The target is CutA1, a bacterial divalent ion tolerance protein: MTPYIQVVTTVADRTVAERLAAHLLEQRLAACVQITPCTSWYRWQGAIEQGEEMVCTVKSRRDLFPELCRAVRALHPYEVPEILASPVVDGGESYLHWLEQELRPAKED

The starting binder is a nanobody (VHH): EVQLVESGGGLVQPGGSLRLSCAASGFAFGFFSMHWVRQAPGKGLEWIGRIDVSGKTDYAPSLKSLVTISRDNSKNTLYLQMNSLRAEDTATYYCVRERRYHPQYELAHWGQGTTVTVSS

Computed backbone of the complex, before any changes:
Amino acid sequence: MTPYIQVVTTVADRTVAERLAAHLLEQRLAACVQITPCTSWYRWQGAIEQGEEMVCTVKSRRDLFPELCRAVRALHPYEVPEILASPVVDGGESYLHWLEQELRPAKED
Amino acid sequence: EVQLVESGGGLVQPGGSLRLSCAASGFAFGFFSMHWVRQAPGKGLEWIGRIDVSGKTDYAPSLKSLVTISRDNSKNTLYLQMNSLRAEDTATYYCVRERRYHPQYELAHWGQGTTVTVSS
Repeated sequence: MTPYIQVVTTVADRTVAERLAAHLLEQRLAACVQITPCTSWYRWQGAIEQGEEMVCTVKSRRDLFPELCRAVRALHPYEVPEILASPVVDGGESYLHWLEQELRPAKED
Repeated sequence: EVQLVESGGGLVQPGGSLRLSCAASGFAFGFFSMHWVRQAPGKGLEWIGRIDVSGKTDYAPSLKSLVTISRDNSKNTLYLQMNSLRAEDTATYYCVRERRYHPQYELAHWGQGTTVTVSS
């Protein structure tokens, strides 16, 4: 089990996804944000609906999640945004090293 | 909280032009599509148009040649330019932010409105 996480959040507009990604990278709450188009199928007001969305997959670290979640919530246009973290069980050594270098330093208290 | 404050209304002569502004605060303005809606005295609400986060606009067909919606995300301000004004354009004009659920949205969070009167 690594200290790293992947966080998924979904928005309707590519421009929103890009602005969110830029913000998270600037704040070093993310080392990388992947933006992928998708078709979502979901339940809404008693029916099954579908629509086009953009998935943001954020490469981060577990200790950053509270601040990452707060940052996403402050910008996200959805009333109930998808913000889900999954643990990175294992990864390539050089890639995980790069993640650590690009993220905020871990705070020792 | 979400606040939308319209300004720039007033008395204008037929054939004149007017630019309305909407100052936004309490939310990440650049992340939301915005609308203008008007209500003439004694009439229902009339949708004017929409501007998305990238600046792409869509207008009511009857108003398309008469209005222009723009935004300045650095100033958190939405604009409505109206030209060739007529007496029938007399209305209260509202700035409206979308409320979104997945791709679905509804018109929620309205400003107080600014009144435009077109009269000789």

Residues are numbered sequentially along each chain, not by an antibody scheme. The site spans helices, a loop and strands. On the target's helices, Val16, Arg19, Leu20 and Leu75 meet Phe31 of the binder's CDR1, with Val53 of CDR2 nearby. The binder's CDR3 runs along the target loop from Pro77 to Glu79 and reaches the strands carrying Tyr42, Trp44 and Glu53.

The structures and all effects on binding are a model's predictions, presumably reasonable but not measured. Each variant is made from the baseline, the best design so far, and compared with it.

## Val53 to Leu

Predicted affinity falls when Val53 in CDR2 becomes Leu. Valine lies against target Asp13, Thr15 and Val16, and its backbone hydrogen bonds to Arg19. With leucine the model cannot place the binder reliably, which suggests little room for a longer side chain.

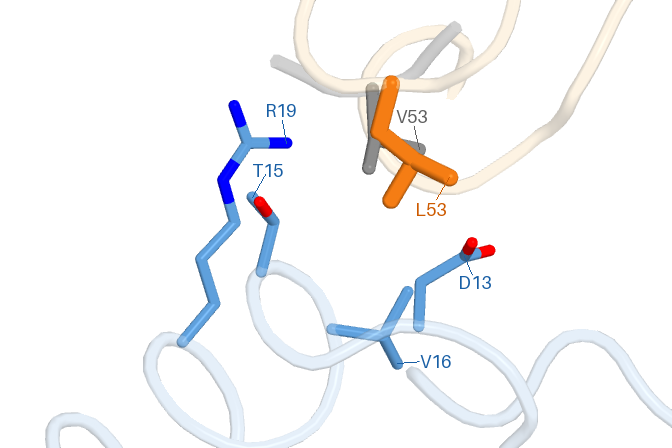
Val53 to Leu, with the old side chain in gray, the new one in orange, and target Asp13, Thr15, Val16 and Arg19 in blue. Throughout, dashed lines are the polar contacts of just the one model drawn; the description keeps to bonds found in a majority of the models.

## Gln104 to Ile

Gln104 to Ile, in CDR3, is expected to hurt. Glutamine hydrogen bonds to target Tyr42 and rests on Trp44, whereas the variant has no dependable binding geometry. A branched aliphatic side chain may be a poor partner for these rings and their polar groups.

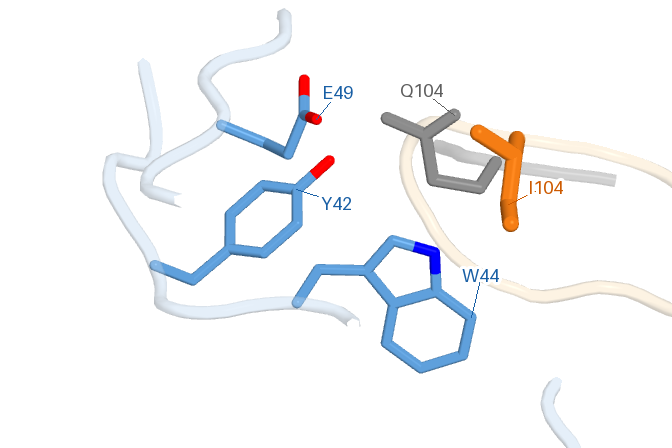
Gln104 to Ile, laid onto the earlier design's pose, with target Tyr42, Trp44 and Glu49.

## Phe32 to Ala

Changing Phe32 to Ala in CDR1 lowers predicted affinity. The ring covers target Pro77, and without it the binder's placement becomes uncertain. A methyl group is probably too short to reach the proline.

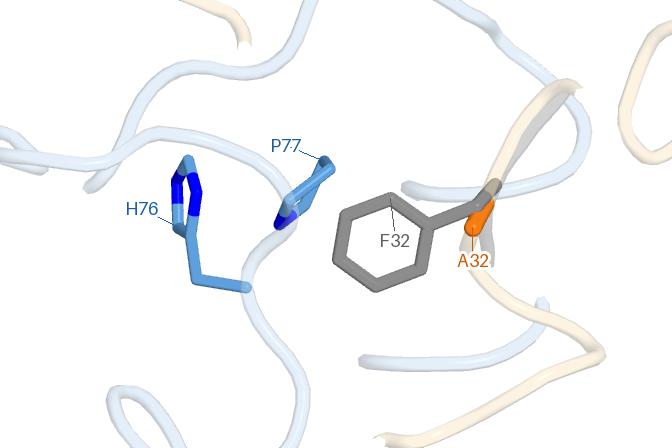
Phe32 to Ala beside target His76 and Pro77.

## Arg99 to Ser

Arg99 to Ser, in CDR3, is predicted to be neutral. Both residues contact target Glu79, and serine adds a hydrogen bond to it, so a positive charge seems unnecessary here. The baseline keeps arginine.

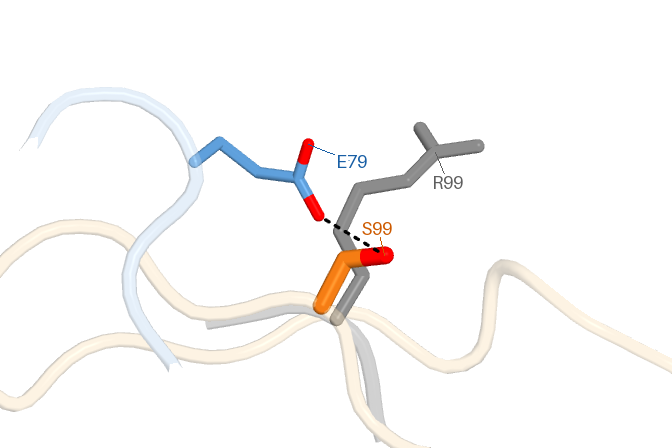
Arg99 to Ser beside target Glu79.

## Gly30 to Phe

With Gly30 to Phe in CDR1, the nanobody is less likely to bind, by the model. The glycine backbone hydrogen bonds to target Arg19, while the variant yields no convincing complex. A ring may crowd the arginine or distort the loop.

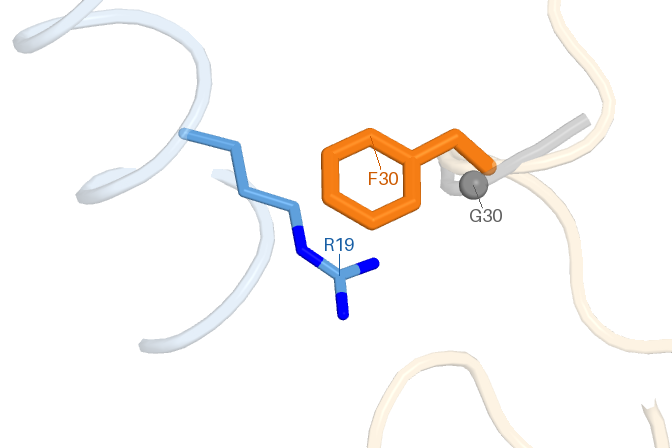
Gly30 to Phe beside target Arg19.

## Arg99 to Gly and Tyr101 to Asp

Together, Arg99 to Gly and Tyr101 to Asp are predicted to be deleterious. Both original residues contact target Glu79, and the tyrosine also lies on Trp44. The variant cannot be positioned with confidence. Aspartate could repel Glu79 and glycine could loosen CDR3, but their effects are not separated.

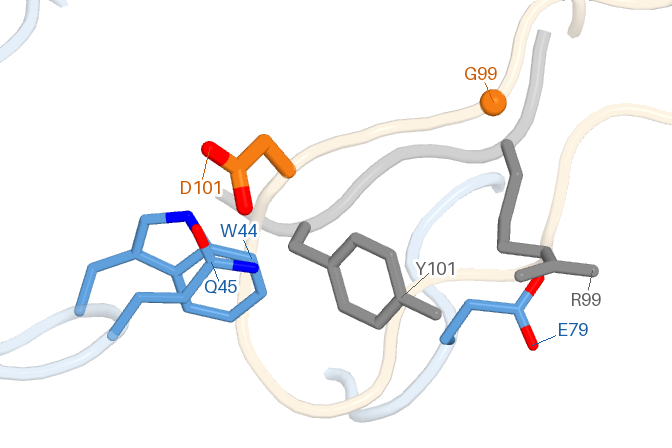
Arg99 to Gly and Tyr101 to Asp, laid onto the earlier design's pose, with target Trp44, Gln45 and Glu79.

## Pro103 to Leu and Gln104 to His

Pro103 to Leu with Gln104 to His raises predicted affinity greatly. Proline contacts target Tyr42, Gly51 and Glu53; leucine exchanges Tyr42 for Ala12 and Glu52. Histidine stays on Trp44 and hydrogen bonds to Glu49 in place of Tyr42.

Leucine plausibly covers more of the strand, while histidine offers both a flat ring and polar nitrogens. Neither can be credited alone, and both enter the new baseline.

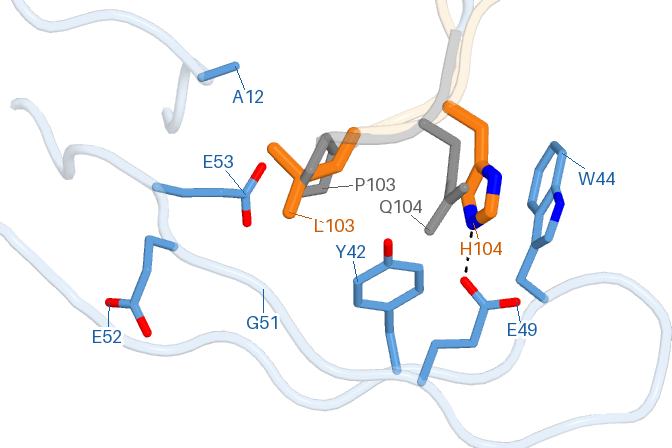
Pro103 to Leu and Gln104 to His among target Ala12, Tyr42, Trp44, Glu49, Gly51, Glu52 and Glu53.

## Phe31 to Trp and Leu103 to Met

Predicted affinity is far lower with Phe31 to Trp and Leu103 to Met. In the baseline, Phe31 nestles among target Val16, Arg19, Leu20 and Leu75, and Leu103 lies along Gly51 to Glu53. No reliable arrangement emerges for the variant. Tryptophan may be too large, methionine too flexible, or both.

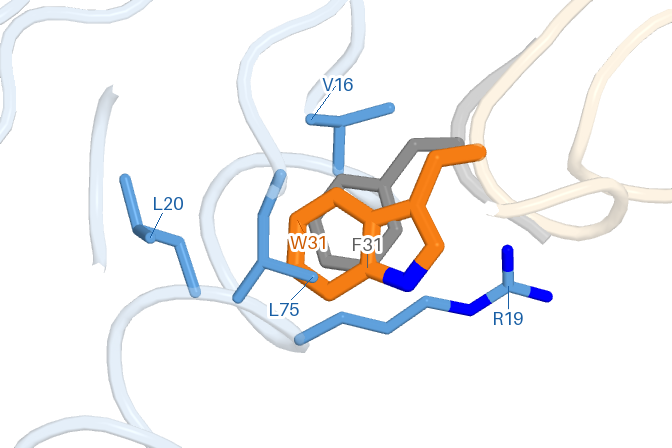
Phe31 to Trp among target Val16, Arg19, Leu20 and Leu75.

## Val53 to Trp and Leu103 to Thr

Val53 to Trp combined with Leu103 to Thr is expected to hurt badly. The model no longer settles on a binding mode. Tryptophan may crowd target Thr15 and Val16, where valine fits, and the smaller, polar threonine may cover less of the strand than leucine.

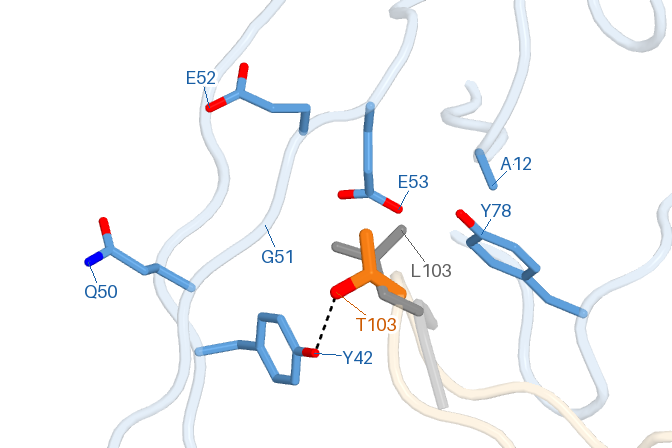
Leu103 to Thr near target Ala12, Tyr42, Gly51, Glu52 and Glu53.

## Phe32 to Ala on the current baseline

Phe32 to Ala, now alongside Leu103 and His104, again lowers predicted affinity. Alanine leaves target Pro77 and finds no lasting contact elsewhere. The salt bridge from binder Arg97 to target Glu79 also disappears.

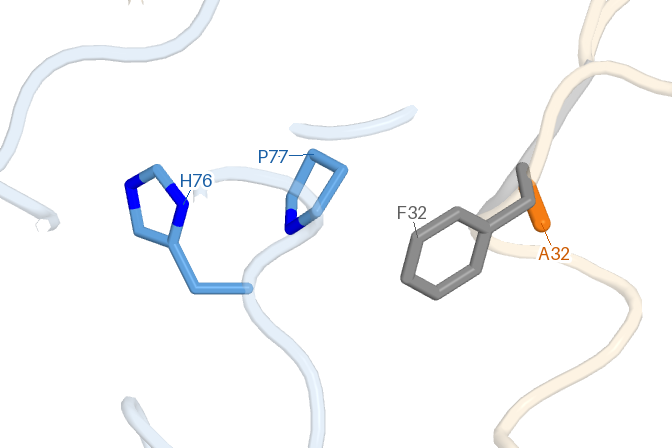
Phe32 to Ala near target His76 and Pro77.

## Phe32 to Tyr

Predicted affinity is about unchanged by Phe32 to Tyr, so the baseline stays. Tyrosine preserves the contact with target Pro77, although binder Arg97 again loses its salt bridge. This points to the missing proline contact as the likelier cause of alanine's penalty.

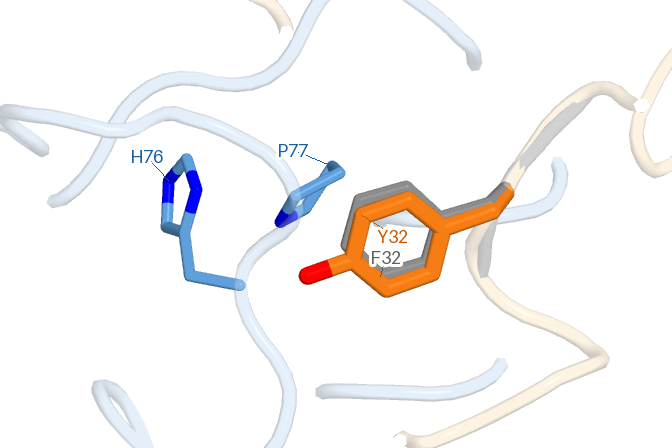
Phe32 to Tyr near target His76 and Pro77.

## His104 to Tyr

His104 to Tyr is predicted to be neutral and is not retained. Tyrosine stays on target Trp44 but gives up histidine's packing and hydrogen bond with Glu49, while binder His102 gains contact with target Tyr78. A ring against Trp44 may matter more than that hydrogen bond.

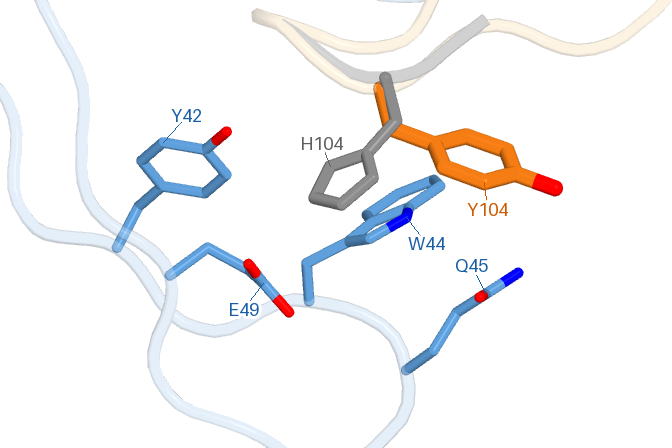
His104 to Tyr with target Tyr42, Trp44, Gln45 and Glu49.

## Phe32 to Arg

After Phe32 to Arg, the nanobody is about as likely to bind, by the model. Arginine lies along target Pro77 and hydrogen bonds to its backbone, while binder Arg97 loses its salt bridge. Position 32 apparently needs reach more than aromaticity. Phenylalanine remains in the baseline.

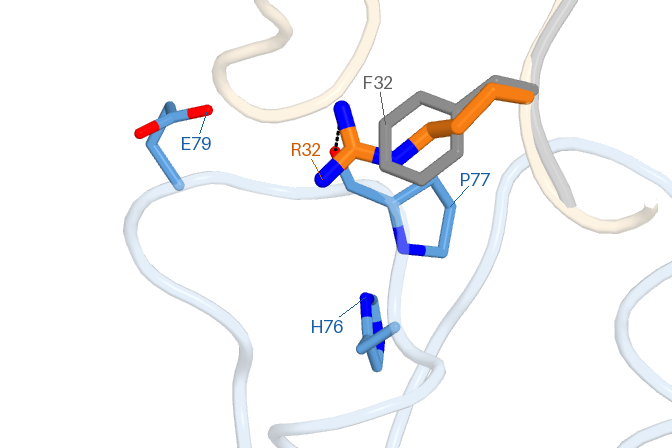
Phe32 to Arg with target His76, Pro77 and Glu79.

## Arg100 to Tyr

Predicted affinity rises with Arg100 to Tyr in CDR3. Arginine contacts target Pro77 in this baseline; tyrosine covers both Pro77 and Tyr78 and keeps the backbone-to-backbone hydrogen bond with Glu79. Nearby, binder His102 gains packing and a hydrogen bond with target Glu53, and binder Leu103 reaches target Tyr42.

The ring may seat CDR3 more snugly, even though the Arg97 salt bridge is lost. Tyr100 joins the baseline.

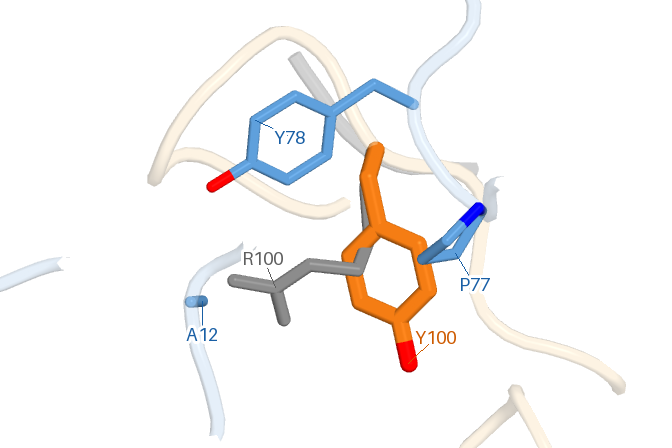
Arg100 to Tyr with target Ala12, Pro77 and Tyr78.

## Tyr100 to Leu and His104 to Arg

The pair Tyr100 to Leu and His104 to Arg is predicted to be strongly deleterious. Leucine keeps tyrosine's contacts with the target loop. His104, in this baseline, rests on target Tyr42 and Trp44 and hydrogen bonds to both and to Glu49. Arginine engages only Glu49, forming a salt bridge, and binder Arg97 regains its bridge to target Glu79.

Leaving the aromatic residues may cost more than the charge pairs return, although leucine could share the blame.

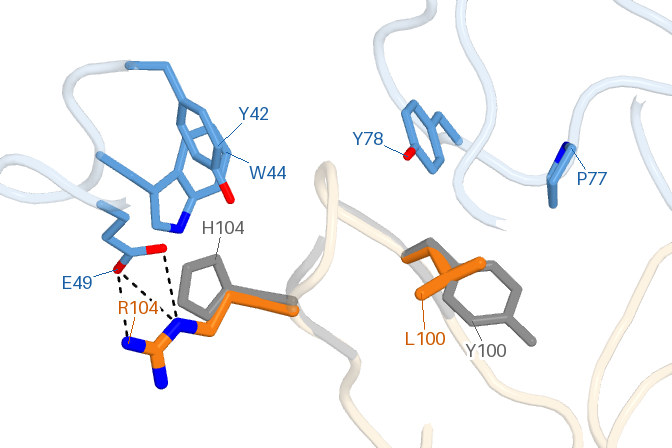
Tyr100 to Leu and His104 to Arg with target Tyr42, Trp44, Glu49, Pro77 and Tyr78.

## Phe31 to Gly and Leu103 to Ile

With Phe31 to Gly and Leu103 to Ile, predicted affinity falls steeply. Glycine only grazes target Val16, Arg19 and Pro77, and binder Val53 loses its hydrogen bond to Arg19. Isoleucine keeps target Tyr42, Gly51 and Glu53 but misses Ala12. Uncovering the hydrophobic helical patch seems the larger loss, though neither mutation is tested alone.

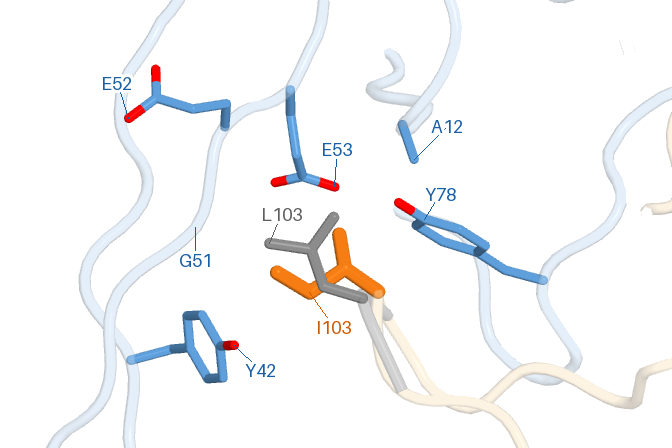
Leu103 to Ile near target Ala12, Tyr42, Gly51 and Glu53.

## Ala28 to Val

Ala28 to Val, in CDR1, is expected to hurt. Alanine sits against target Leu75, whereas valine merely brushes Arg19, Ala74 and Leu75. Binder Phe31 loses target Leu20, and binder Val53 loses target Thr15 and the hydrogen bond to Arg19. The added bulk appears to lever the binder away from the helices.

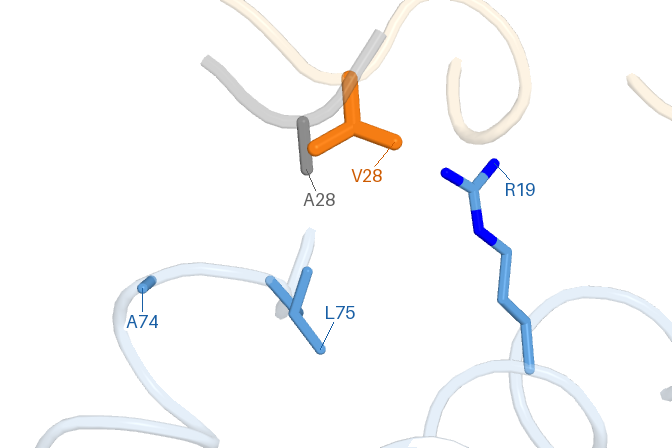
Ala28 to Val with target Arg19, Ala74 and Leu75.

## Val53 to Ala and Leu103 to Gly

Val53 to Ala plus Leu103 to Gly gives much lower predicted affinity. Alanine keeps the backbone hydrogen bond to target Arg19 but no longer reaches Thr15 or Val16. Glycine replaces leucine's packing with glancing contacts at Tyr42, Glu53 and Tyr78, and binder His102 stops packing against Glu53. Both truncations probably leave gaps.

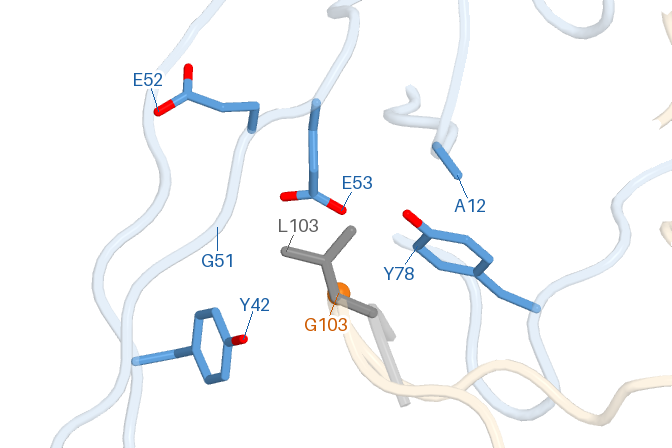
Leu103 to Gly near target Ala12, Tyr42, Gly51, Glu53 and Tyr78.

## Phe32 to Ala and Tyr101 to His

Phe32 to Ala with Tyr101 to His makes binding far less likely, by the model. Alanine again loses target Pro77, while histidine keeps tyrosine's contacts with Trp44 and Glu79. Binder Asp52 also comes close to target Asp13, where the like charges may repel. The drop exceeds that of Phe32 to Ala on earlier baselines, but histidine's own contacts do not explain why.

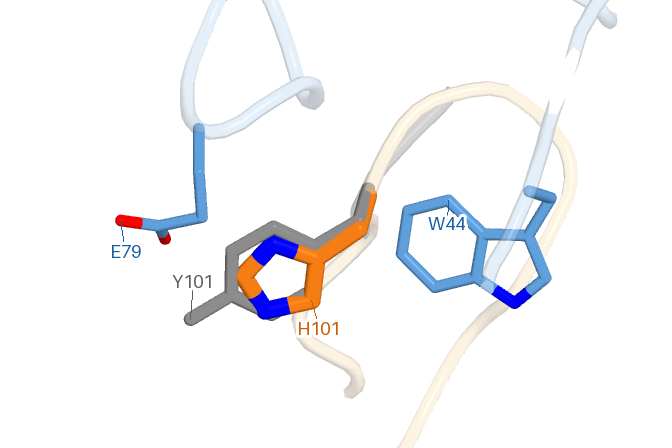
Tyr101 to His with target Trp44 and Glu79.

## The final design and what the target favors

The best design carries Arg100 to Tyr, Pro103 to Leu and Gln104 to His: EVQLVESGGGLVQPGGSLRLSCAASGFAFGFFSMHWVRQAPGKGLEWIGRIDVSGKTDYAPSLKSLVTISRDNSKNTLYLQMNSLRAEDTATYYCVRERYYHLHYELAHWGQGTTVTVSS

Its predicted affinity is far higher than that of the starting nanobody, and its interface is modelled with moderate confidence.

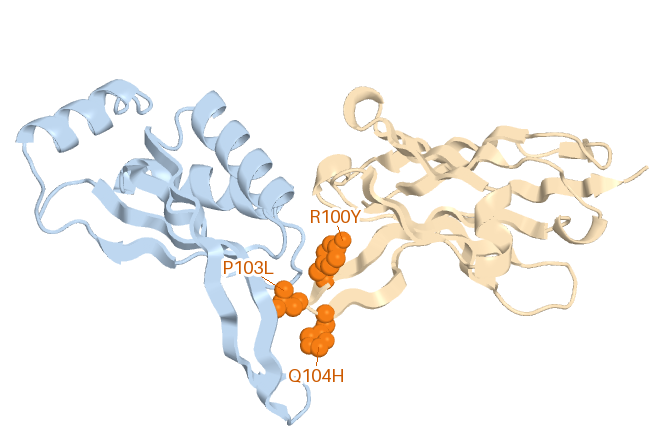
The final complex, with the target in pale blue, the binder in pale orange and the side chains that differ from the start as orange spheres.

Against the target's helices, the predictions favor a close fit of nonpolar binder residues: small Ala28 and Gly30, Phe31 on the hydrophobic patch, and a compact Val53. Along the target's loop, they favor a side chain at binder position 32 long enough to reach Pro77, and tyrosine at 100 with its backbone paired to Glu79. Position 99 tolerates serine.

On the strands, the favored binder has Tyr101 against target Trp44, His102 and Leu103 against Tyr42 and Glu53, and a polar ring such as histidine or tyrosine at 104. The predictions argue against adding bulk at 28, 30 or 53 and against truncating 32. Paired mutations also caution against resizing 31, shrinking 103 or placing an acid at 101. Overall, they favor well-fitted packing over added salt bridges.